Designing a Minibinder for AtsE

An arginine on a helix of AtsE, a protein from Novosphingobium, offers a binder both a positive charge and a long hydrocarbon stem. Nearby runs a loop rich in valine and alanine. We start with a 69-residue, three-helix minibinder set against this surface. All structures and changes in binding here come from computation, not experiment.

Target sequence: MLLAHGLVVVVLDSHDWRLLRNAGNEAVPVLAPVETPALAEAHHASGTSGQRHADADHAAAVAAWMNRQVAEHKVEHFALIAPPRVLGEVRPHLTPAVERALVKELGKDLIGRHESEILETLRESED

Starting binder: NRNEEQLRAAEEAIELFVKQYGIEEGKKYLEFLIEQYKKNPPSEEQKEFADELLKRMEARLERLEKELQ

Predicted starting complex, target first:
């Protein structure tokens, strides 16, 4: 069941992330923004040499946040939306518990889209 | 009870969207949500919640339309 009440939708790219939650239910989903926690800034050297490490650190930090939510029983279900390369950087850091909680992955860059566009994309992917 | 809490959460989410993006985008969002209901009719178990939320969304949409006039 993709759009259960309380589904947390994690949207990210290489540098940013957003959190949404379904405040409705499967029949009438209502995605709302949730305050996005600050992630620890680790190992971001000034200059160009730190760019690849910054991207990988960002994906790992998002995964760590997701792992904590499931471990603390704060989130039952996730959807994860990111460009395919960023998804590949997040997945290795997810715990088995989070993998079980993850009801959808979309390899799309949706960080700048309105909640309605994200919801429509999730609905279209339900096959 | 839980249904009323979820109804309030959904209404609050719609209000946050309107506050963040403005009345015109809020109107579009409500129209989209109502259309999603039509495409995906509720199961019998969810019908009471879904029908009540739809009613509240339609009322809010009507108020937004008046504000744009």
């Amino acid at each position: 069941m993709l759009l259960a009440h309380g589904l947390v939708v994690v949207v990210l790219d290489s540098h940013d992330w957003r959190l949404l939650r379904n405040a409705g239910n499967e029949a009438v989903p209502v995605l709302a923004p949730v305050e996005t926690p600050a992630l620890a800034e680790a190992h971001h050297a000034s200059g160009t040499s730190g760019q690849r490490h910054a991207d990988a650190d960002h994906a790992a930090a998002v995964a760590a946040w997701m792992n904590r939510q499931v471990a603390e029983h704060k989130v039952e279900h996730f959807a994860l939306i990111a460009p395919p390369r960023v998804l590949g950087e997040v997945r290795p850091h997810l715990t088995p518990a989070v993998e079980r909680a993850l009801v959808k992955e979309l390899g799309k860059d949706l960080i700048g889209r309105h909640e309605s566009e994200i919801l429509e994309t999730l609905r279209e992917s339900e096959d | 009870n839980r249904n009323e809490e979820q109804l309030r959460a959904a209404e609050e989410a719609i209000e946050l969207f309107v506050k963040q993006y403005g009345i015109e985008e809020g109107k579009k969002y409500l129209e989209f949500l109502i259309e999603q209901y039509k495409k995906n009719p509720p199961s019998e178990e969810q019908k009471e919640f879904a029908d009540e939320l739809l009613k509240r969304m339609e009322a809010r949409l009507e108020r937004l339309e008046k504000e744009l006039q």

Each mutant is compared with the parent, the best design up to that point. Edits are always in the binder, and AtsE residues are marked as the target's.

Problem: Ala10, in the first helix, rests against target Ala23. Explain whether Ala10Met is predicted to gain or lose affinity.

Solution: It loses predicted affinity, and no reliable pose emerges. Methionine may be too long to fit so close to the target loop.

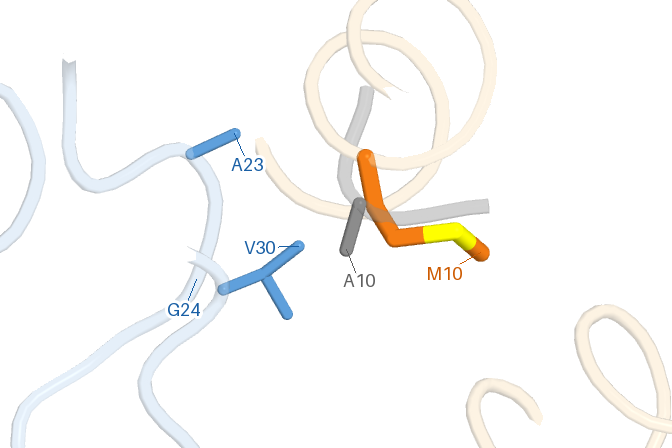
Ala10Met near target Ala23, Gly24 and Val30, with the old side chain gray, the new one orange and target residues blue. Only one of the repeated predictions is pictured each time, with dashes for its possible hydrogen bonds; the text follows the consensus of the predictions, so the two can differ.

Problem: Leu33, in the second helix, touches target Val30. What's the verdict on Leu33His?

Solution: Unfavourable, with weaker predicted binding and an uncertain pose. A polar ring probably makes a poor partner for valine.

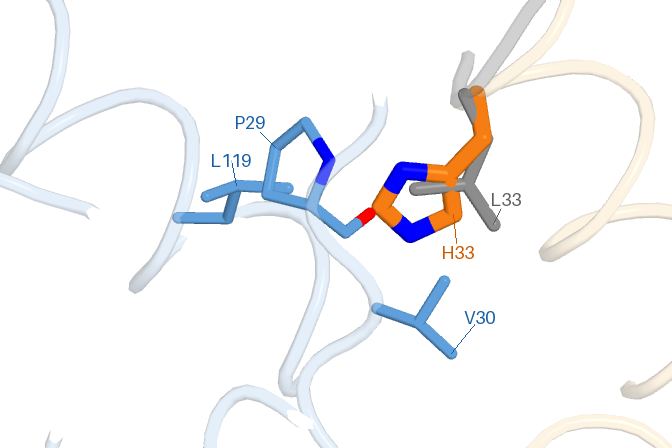
Leu33His near target Pro29, Val30 and Leu119.

Problem: Ala10 meets target Ala23, and Phe17 lies against target Glu115. In what direction, if any, would Ala10Glu/Phe17Ile move predicted binding?

Solution: Sharply downward, with no dependable placement. Crowding at position 10 would agree with the methionine result, but losing the ring at 17 could also contribute.

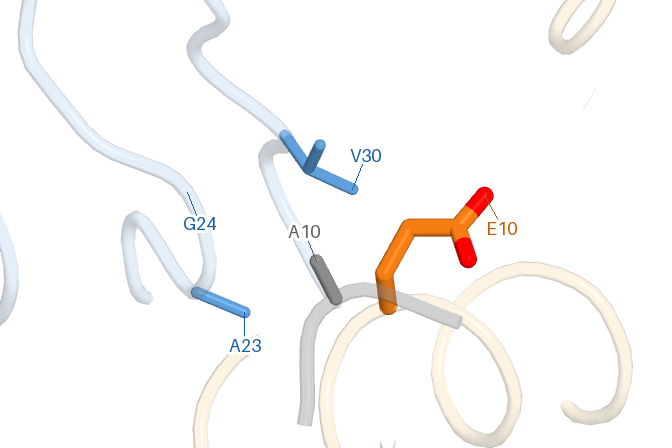
Ala10Glu near target Ala23, Gly24 and Val30.

Problem: Gln36, in the second helix, hydrogen-bonds to target Arg123. Evaluate how Gln36Arg affects the binder.

Solution: It is predicted to outperform the parent and is carried forward, despite bringing like charges together. Ala10 now reaches target Val30, and Phe17 adds target His114 and Ser116, while Leu33 loosens its hold on Val30. These adjustments may outweigh the repulsion.

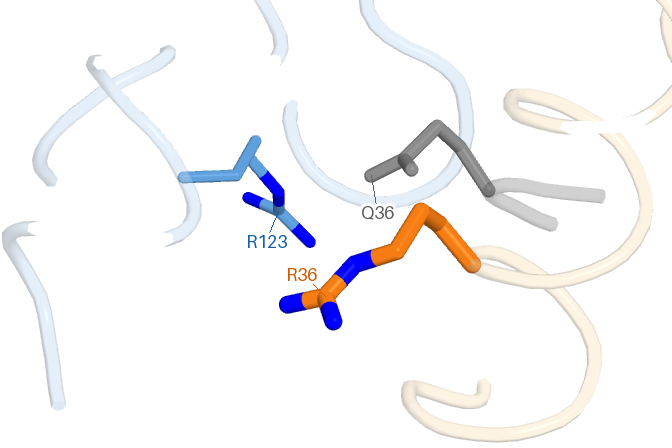
Gln36Arg beside target Arg123.

Problem: Glu25 leans on target His114. Explain whether Glu25Arg is expected to gain or lose affinity.

Solution: It loses a great deal of predicted affinity, and its pose is unresolved. Reversing the charge may spoil a favourable pairing with histidine, or disturb the binder itself.

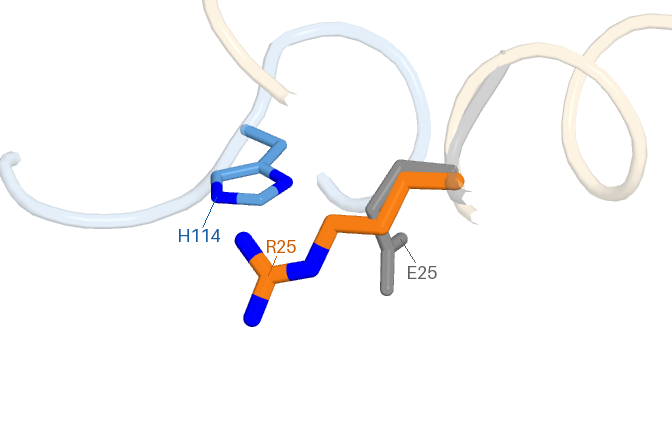
Glu25Arg, laid onto the parent's pose, beside target His114.

Problem: Tyr37 covers target Val28. What's the verdict on Tyr37Ile?

Solution: Unfavourable: modelled binding weakens. Isoleucine still touches Val28, and Arg36 gains a salt bridge to target Glu120, but the first helix loses contact with target Ala32, His114 and Ser116. Tyrosine may help seat the whole binder.

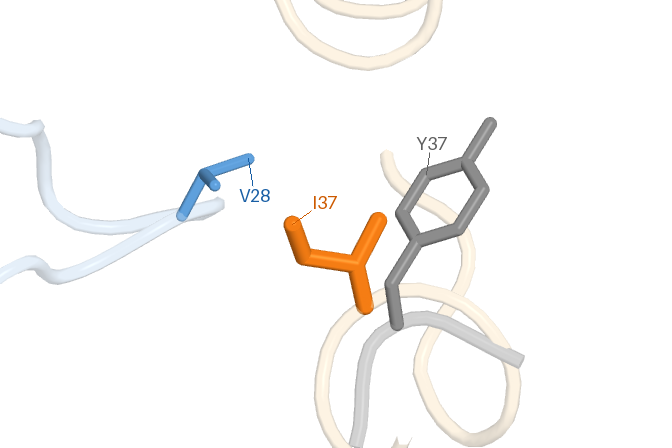
Tyr37Ile beside target Val28, with the parent laid onto the new pose.

Problem: Phe17 touches target His114, Glu115 and Ser116, while Phe32 touches target Leu119 and Glu120. Which way, if any, would Phe17Ala/Phe32Trp move predicted binding?

Solution: Downward. The pose shifts, leaving Ala17 against target Pro33 and Trp32 against target Ser116 and Leu119. Shrinking one side chain and enlarging the other plausibly tilts the binder, though their effects cannot be separated.

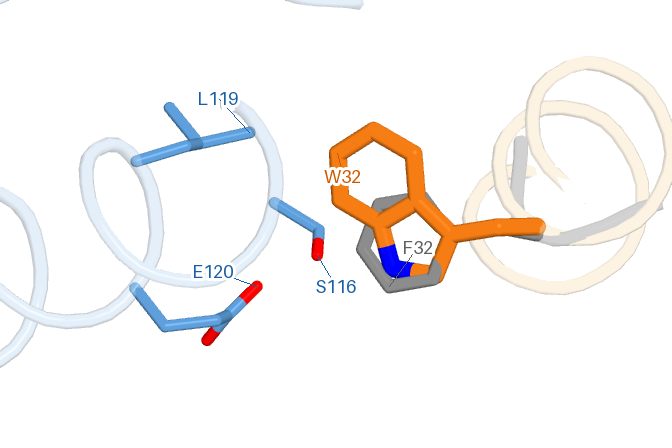
Phe32Trp near target Ser116, Leu119 and Glu120, with the parent laid onto the new pose.

Problem: Tyr29 hydrogen-bonds to the backbone of target Leu31 and touches target Ser116 and Leu119. Asn40 only grazes target Ala27 and Arg123. Evaluate Tyr29Ser/Asn40Gln.

Solution: It is predicted to fall far below the parent, with no trustworthy pose. Serine is probably too short to replace tyrosine's bond and packing, although neither edit is tested alone.

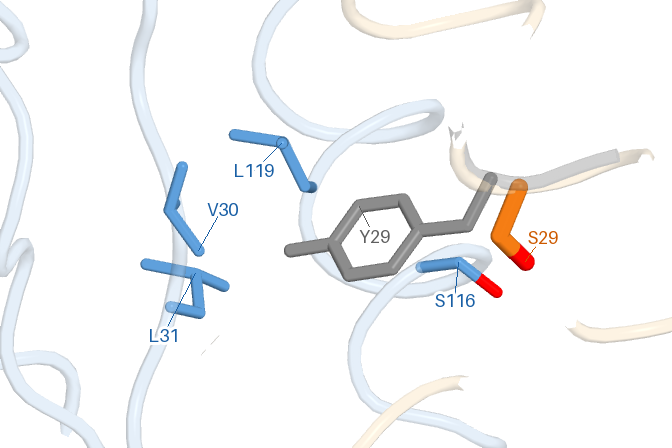
Tyr29Ser, laid onto the parent's pose, near target Val30, Leu31, Ser116 and Leu119.

Problem: Ala9 brushes target Ala23, and Met57, in the third helix, rests on target Val28. Explain whether Ala9Gly/Met57Ile is expected to gain or lose affinity.

Solution: It gains greatly in predicted affinity and becomes the parent. Gly9 still brushes Ala23, and Ile57 only skims Val28. The contacts do not explain the gain, and neither edit can take sole credit.

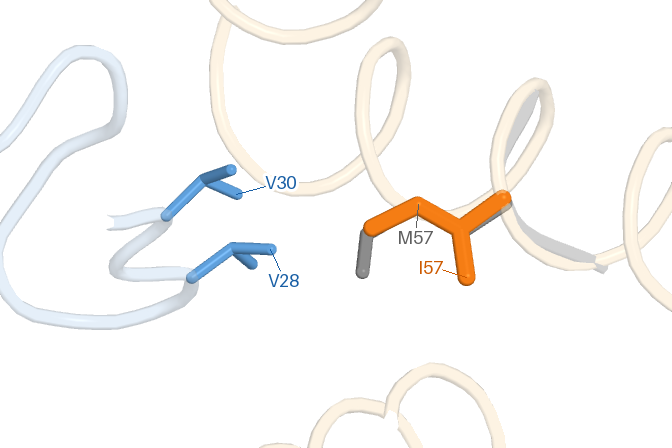
Met57Ile near target Val28 and Val30.

Problem: Leu53, also in the third helix, sits against target Val28. What's the verdict on Leu53Met?

Solution: Unfavourable, with lower computed affinity. Methionine keeps that contact and Leu16 reaches target Pro33, but Pro42 leaves target Ala27. Leucine's compact, branched shape may fit better.

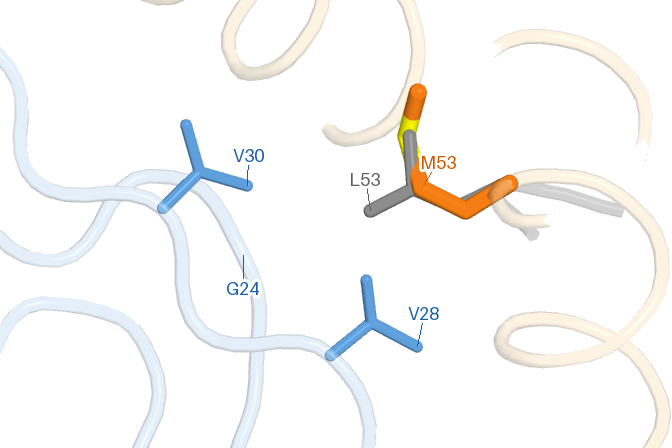
Leu53Met near target Gly24, Val28 and Val30.

Problem: Leu33 now makes only light contact with target Pro29, Val30 and Leu119. In what direction, if any, would Leu33Asn move predicted binding?

Solution: Steeply downward, and the binder cannot be placed with confidence. Together with the histidine result, this suggests a need for a nonpolar side chain, perhaps partly to support the binder's core.

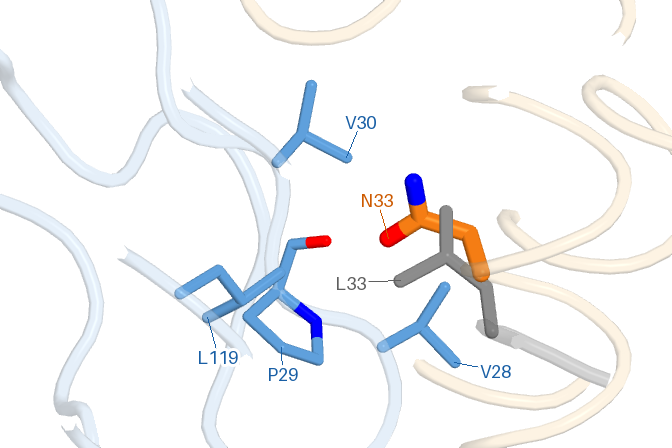
Leu33Asn near target Val28, Pro29, Val30 and Leu119.

Problem: Tyr21 lies against target His114 and Glu115, hydrogen-bonding to the latter. Evaluate Tyr21Lys.

Solution: It is expected to underperform the parent badly, and no convincing pose appears. Lysine could in principle pair with glutamate, but apparently cannot replace the broad ring.

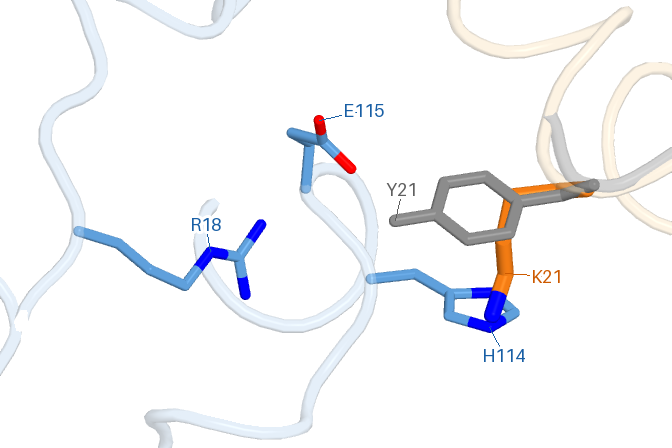
Tyr21Lys, laid onto the parent's pose, near target Arg18, His114 and Glu115.

Problem: Phe17 contacts target His114, Glu115 and Ser116. Explain whether Phe17Tyr is predicted to gain or lose affinity.

Solution: Neither; predicted affinity is roughly conserved, and Phe17 stays. Tyrosine keeps these contacts and hydrogen-bonds to Ser116, while Tyr29 loses target Leu119. The added bond may merely repay the cost of taking a hydroxyl out of water.

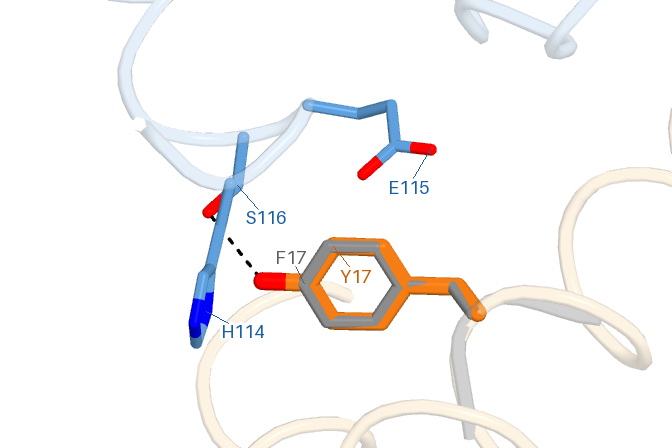
Phe17Tyr near target His114, Glu115 and Ser116.

Problem: Arg36 presses against the like-charged target Arg123. What's the verdict on Arg36Phe?

Solution: Favourable: predicted binding improves, and this mutant becomes the parent. The ring touches target Leu3, Ala27, Pro29 and Arg123, although Tyr21 loses its hydrogen bond to target Glu115. Removing the repulsion and covering a largely nonpolar patch probably both help.

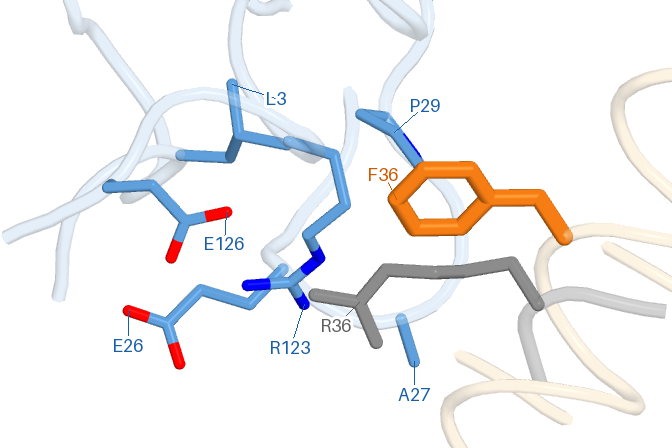
Arg36Phe among target Leu3, Ala27, Pro29 and Arg123.

Problem: Gln6 touches target His5 and hydrogen-bonds both to it and to the backbone of target Gly24. Which way, if any, would Gln6Ile move predicted binding?

Solution: Far downward. Isoleucine still touches His5 but can make neither bond, which likely frees this end of the first helix.

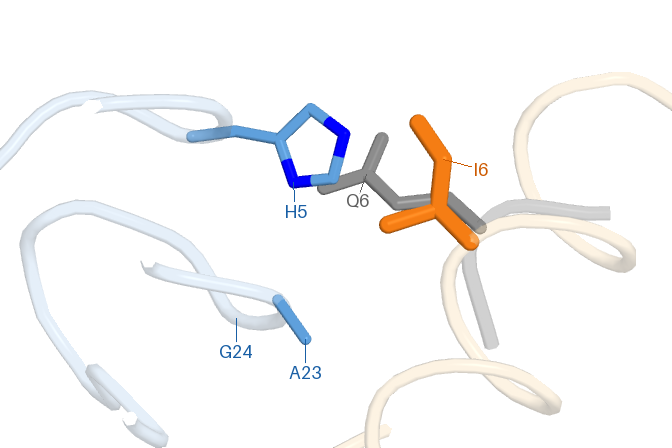
Gln6Ile near target His5, Ala23 and Gly24.

Problem: Leu53 rests on target Val28. Evaluate Leu53Phe.

Solution: It is predicted to do much worse than the parent. The ring reaches target Val30 as well as Val28, but Ala10 loses target Ala23 and Val30, and Leu16 loses target Pro33. Again leucine's shape seems to fit better, with the bulkier ring perhaps wedging the first helix away.

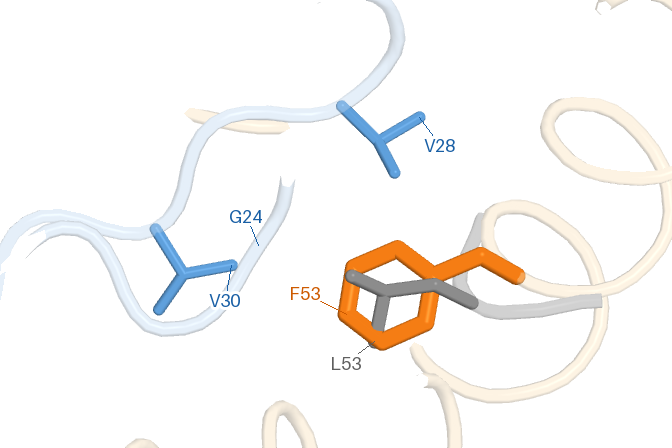
Leu53Phe near target Gly24, Val28 and Val30.

Problem: Phe36 spans target Leu3, Ala27, Pro29 and Arg123. Explain whether Phe36Leu is expected to gain or lose affinity.

Solution: Neither; computed affinity is about the same, so Phe36 remains. Leucine keeps Pro29 and Arg123, and Tyr21 regains its bond to target Glu115. Nonpolar cover here seems to matter more than an aromatic ring.

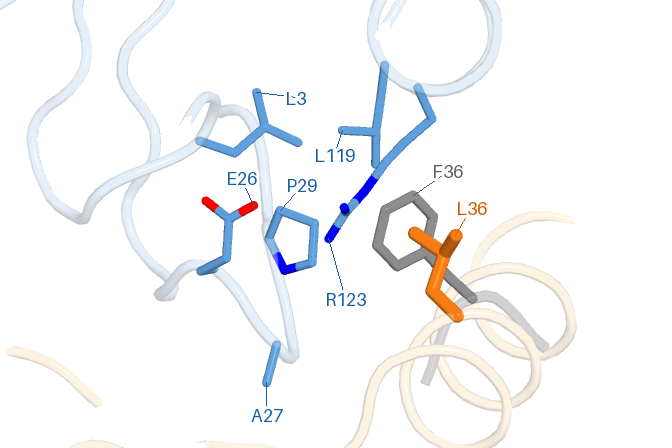
Phe36Leu among target Leu3, Ala27, Pro29 and Arg123.

Problem: Ala13 sits against target Ala32. What's the verdict on Ala13Arg?

Solution: Strongly unfavourable, with much weaker predicted binding. Arginine keeps that contact and hydrogen-bonds to the backbone of target Pro33, but Leu16, Tyr29 and Phe32 each lose a partner. Making room for it probably unsettles the surrounding fit.

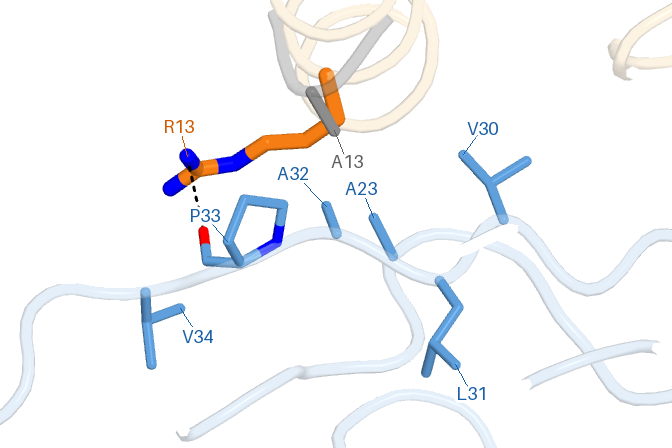
Ala13Arg near target Val30, Leu31, Ala32 and Pro33.

Problem: Tyr37 lies over target Val28. In what direction, if any, would Tyr37Phe move predicted binding?

Solution: A long way downward. Phenylalanine keeps Val28 and adds target Pro29, yet Ala10 and Ala13 lose their hold on the target. Both replacements for Tyr37 lack its hydroxyl and loosen the first helix, so that group may matter, though no hydrogen bond to the target accounts for it.

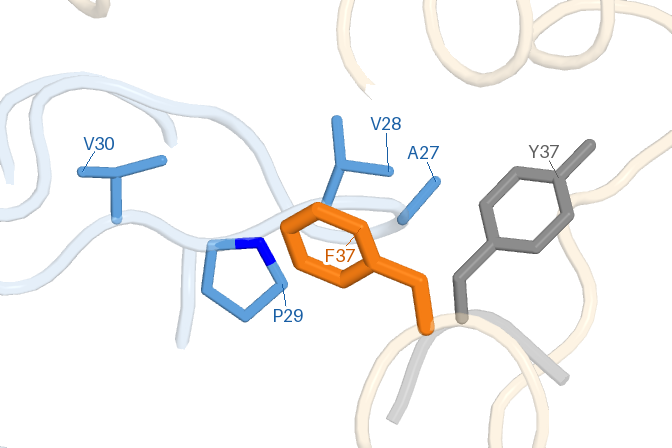
Tyr37Phe near target Ala27, Val28, Pro29 and Val30.

The best design overall carries Ala9Gly/Gln36Phe/Met57Ile, with position 36 changed by way of arginine. It is predicted to bind far better than the starting binder, and its interface is modelled with confidence.

Final binder: NRNEEQLRGAEEAIELFVKQYGIEEGKKYLEFLIEFYKKNPPSEEQKEFADELLKRIEARLERLEKELQ

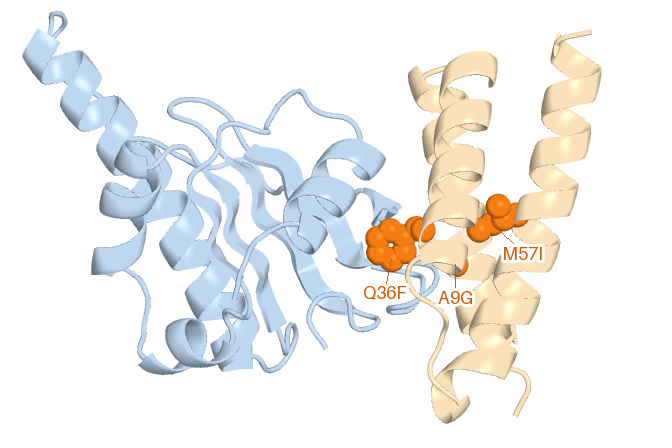
The final complex, with the target pale blue, the binder pale orange and side chains that differ from the start as orange spheres.

What does AtsE want from a binder? Along the target's loop and strand from Ala23 to Pro33, the predictions favour a close fit: small alanines at binder positions 10 and 13, leucines at 33 and 53, and tyrosine at 37. Gly9 and Ile57 are favoured as a pair. Beside target Pro29 and Arg123, position 36 does best with a nonpolar side chain, either phenylalanine or leucine.

Against the target surface from His114 to Glu120, the predictions favour keeping Tyr21, Glu25 and either phenylalanine or tyrosine at 17. Tyr29 and Phe32 also look worth keeping, though each is changed only alongside another edit. Gln6 supplies hydrogen bonds to target His5 and Gly24, and Tyr29 to the backbone of target Leu31.

The predictions argue against long side chains at 10 or 13, polar ones at 33, methionine or phenylalanine at 53, the positive charges tried at 21 and 25, and giving up the polar groups of Gln6 or Tyr37. A new contact is not expected to help if the rest of the interface must loosen to make it.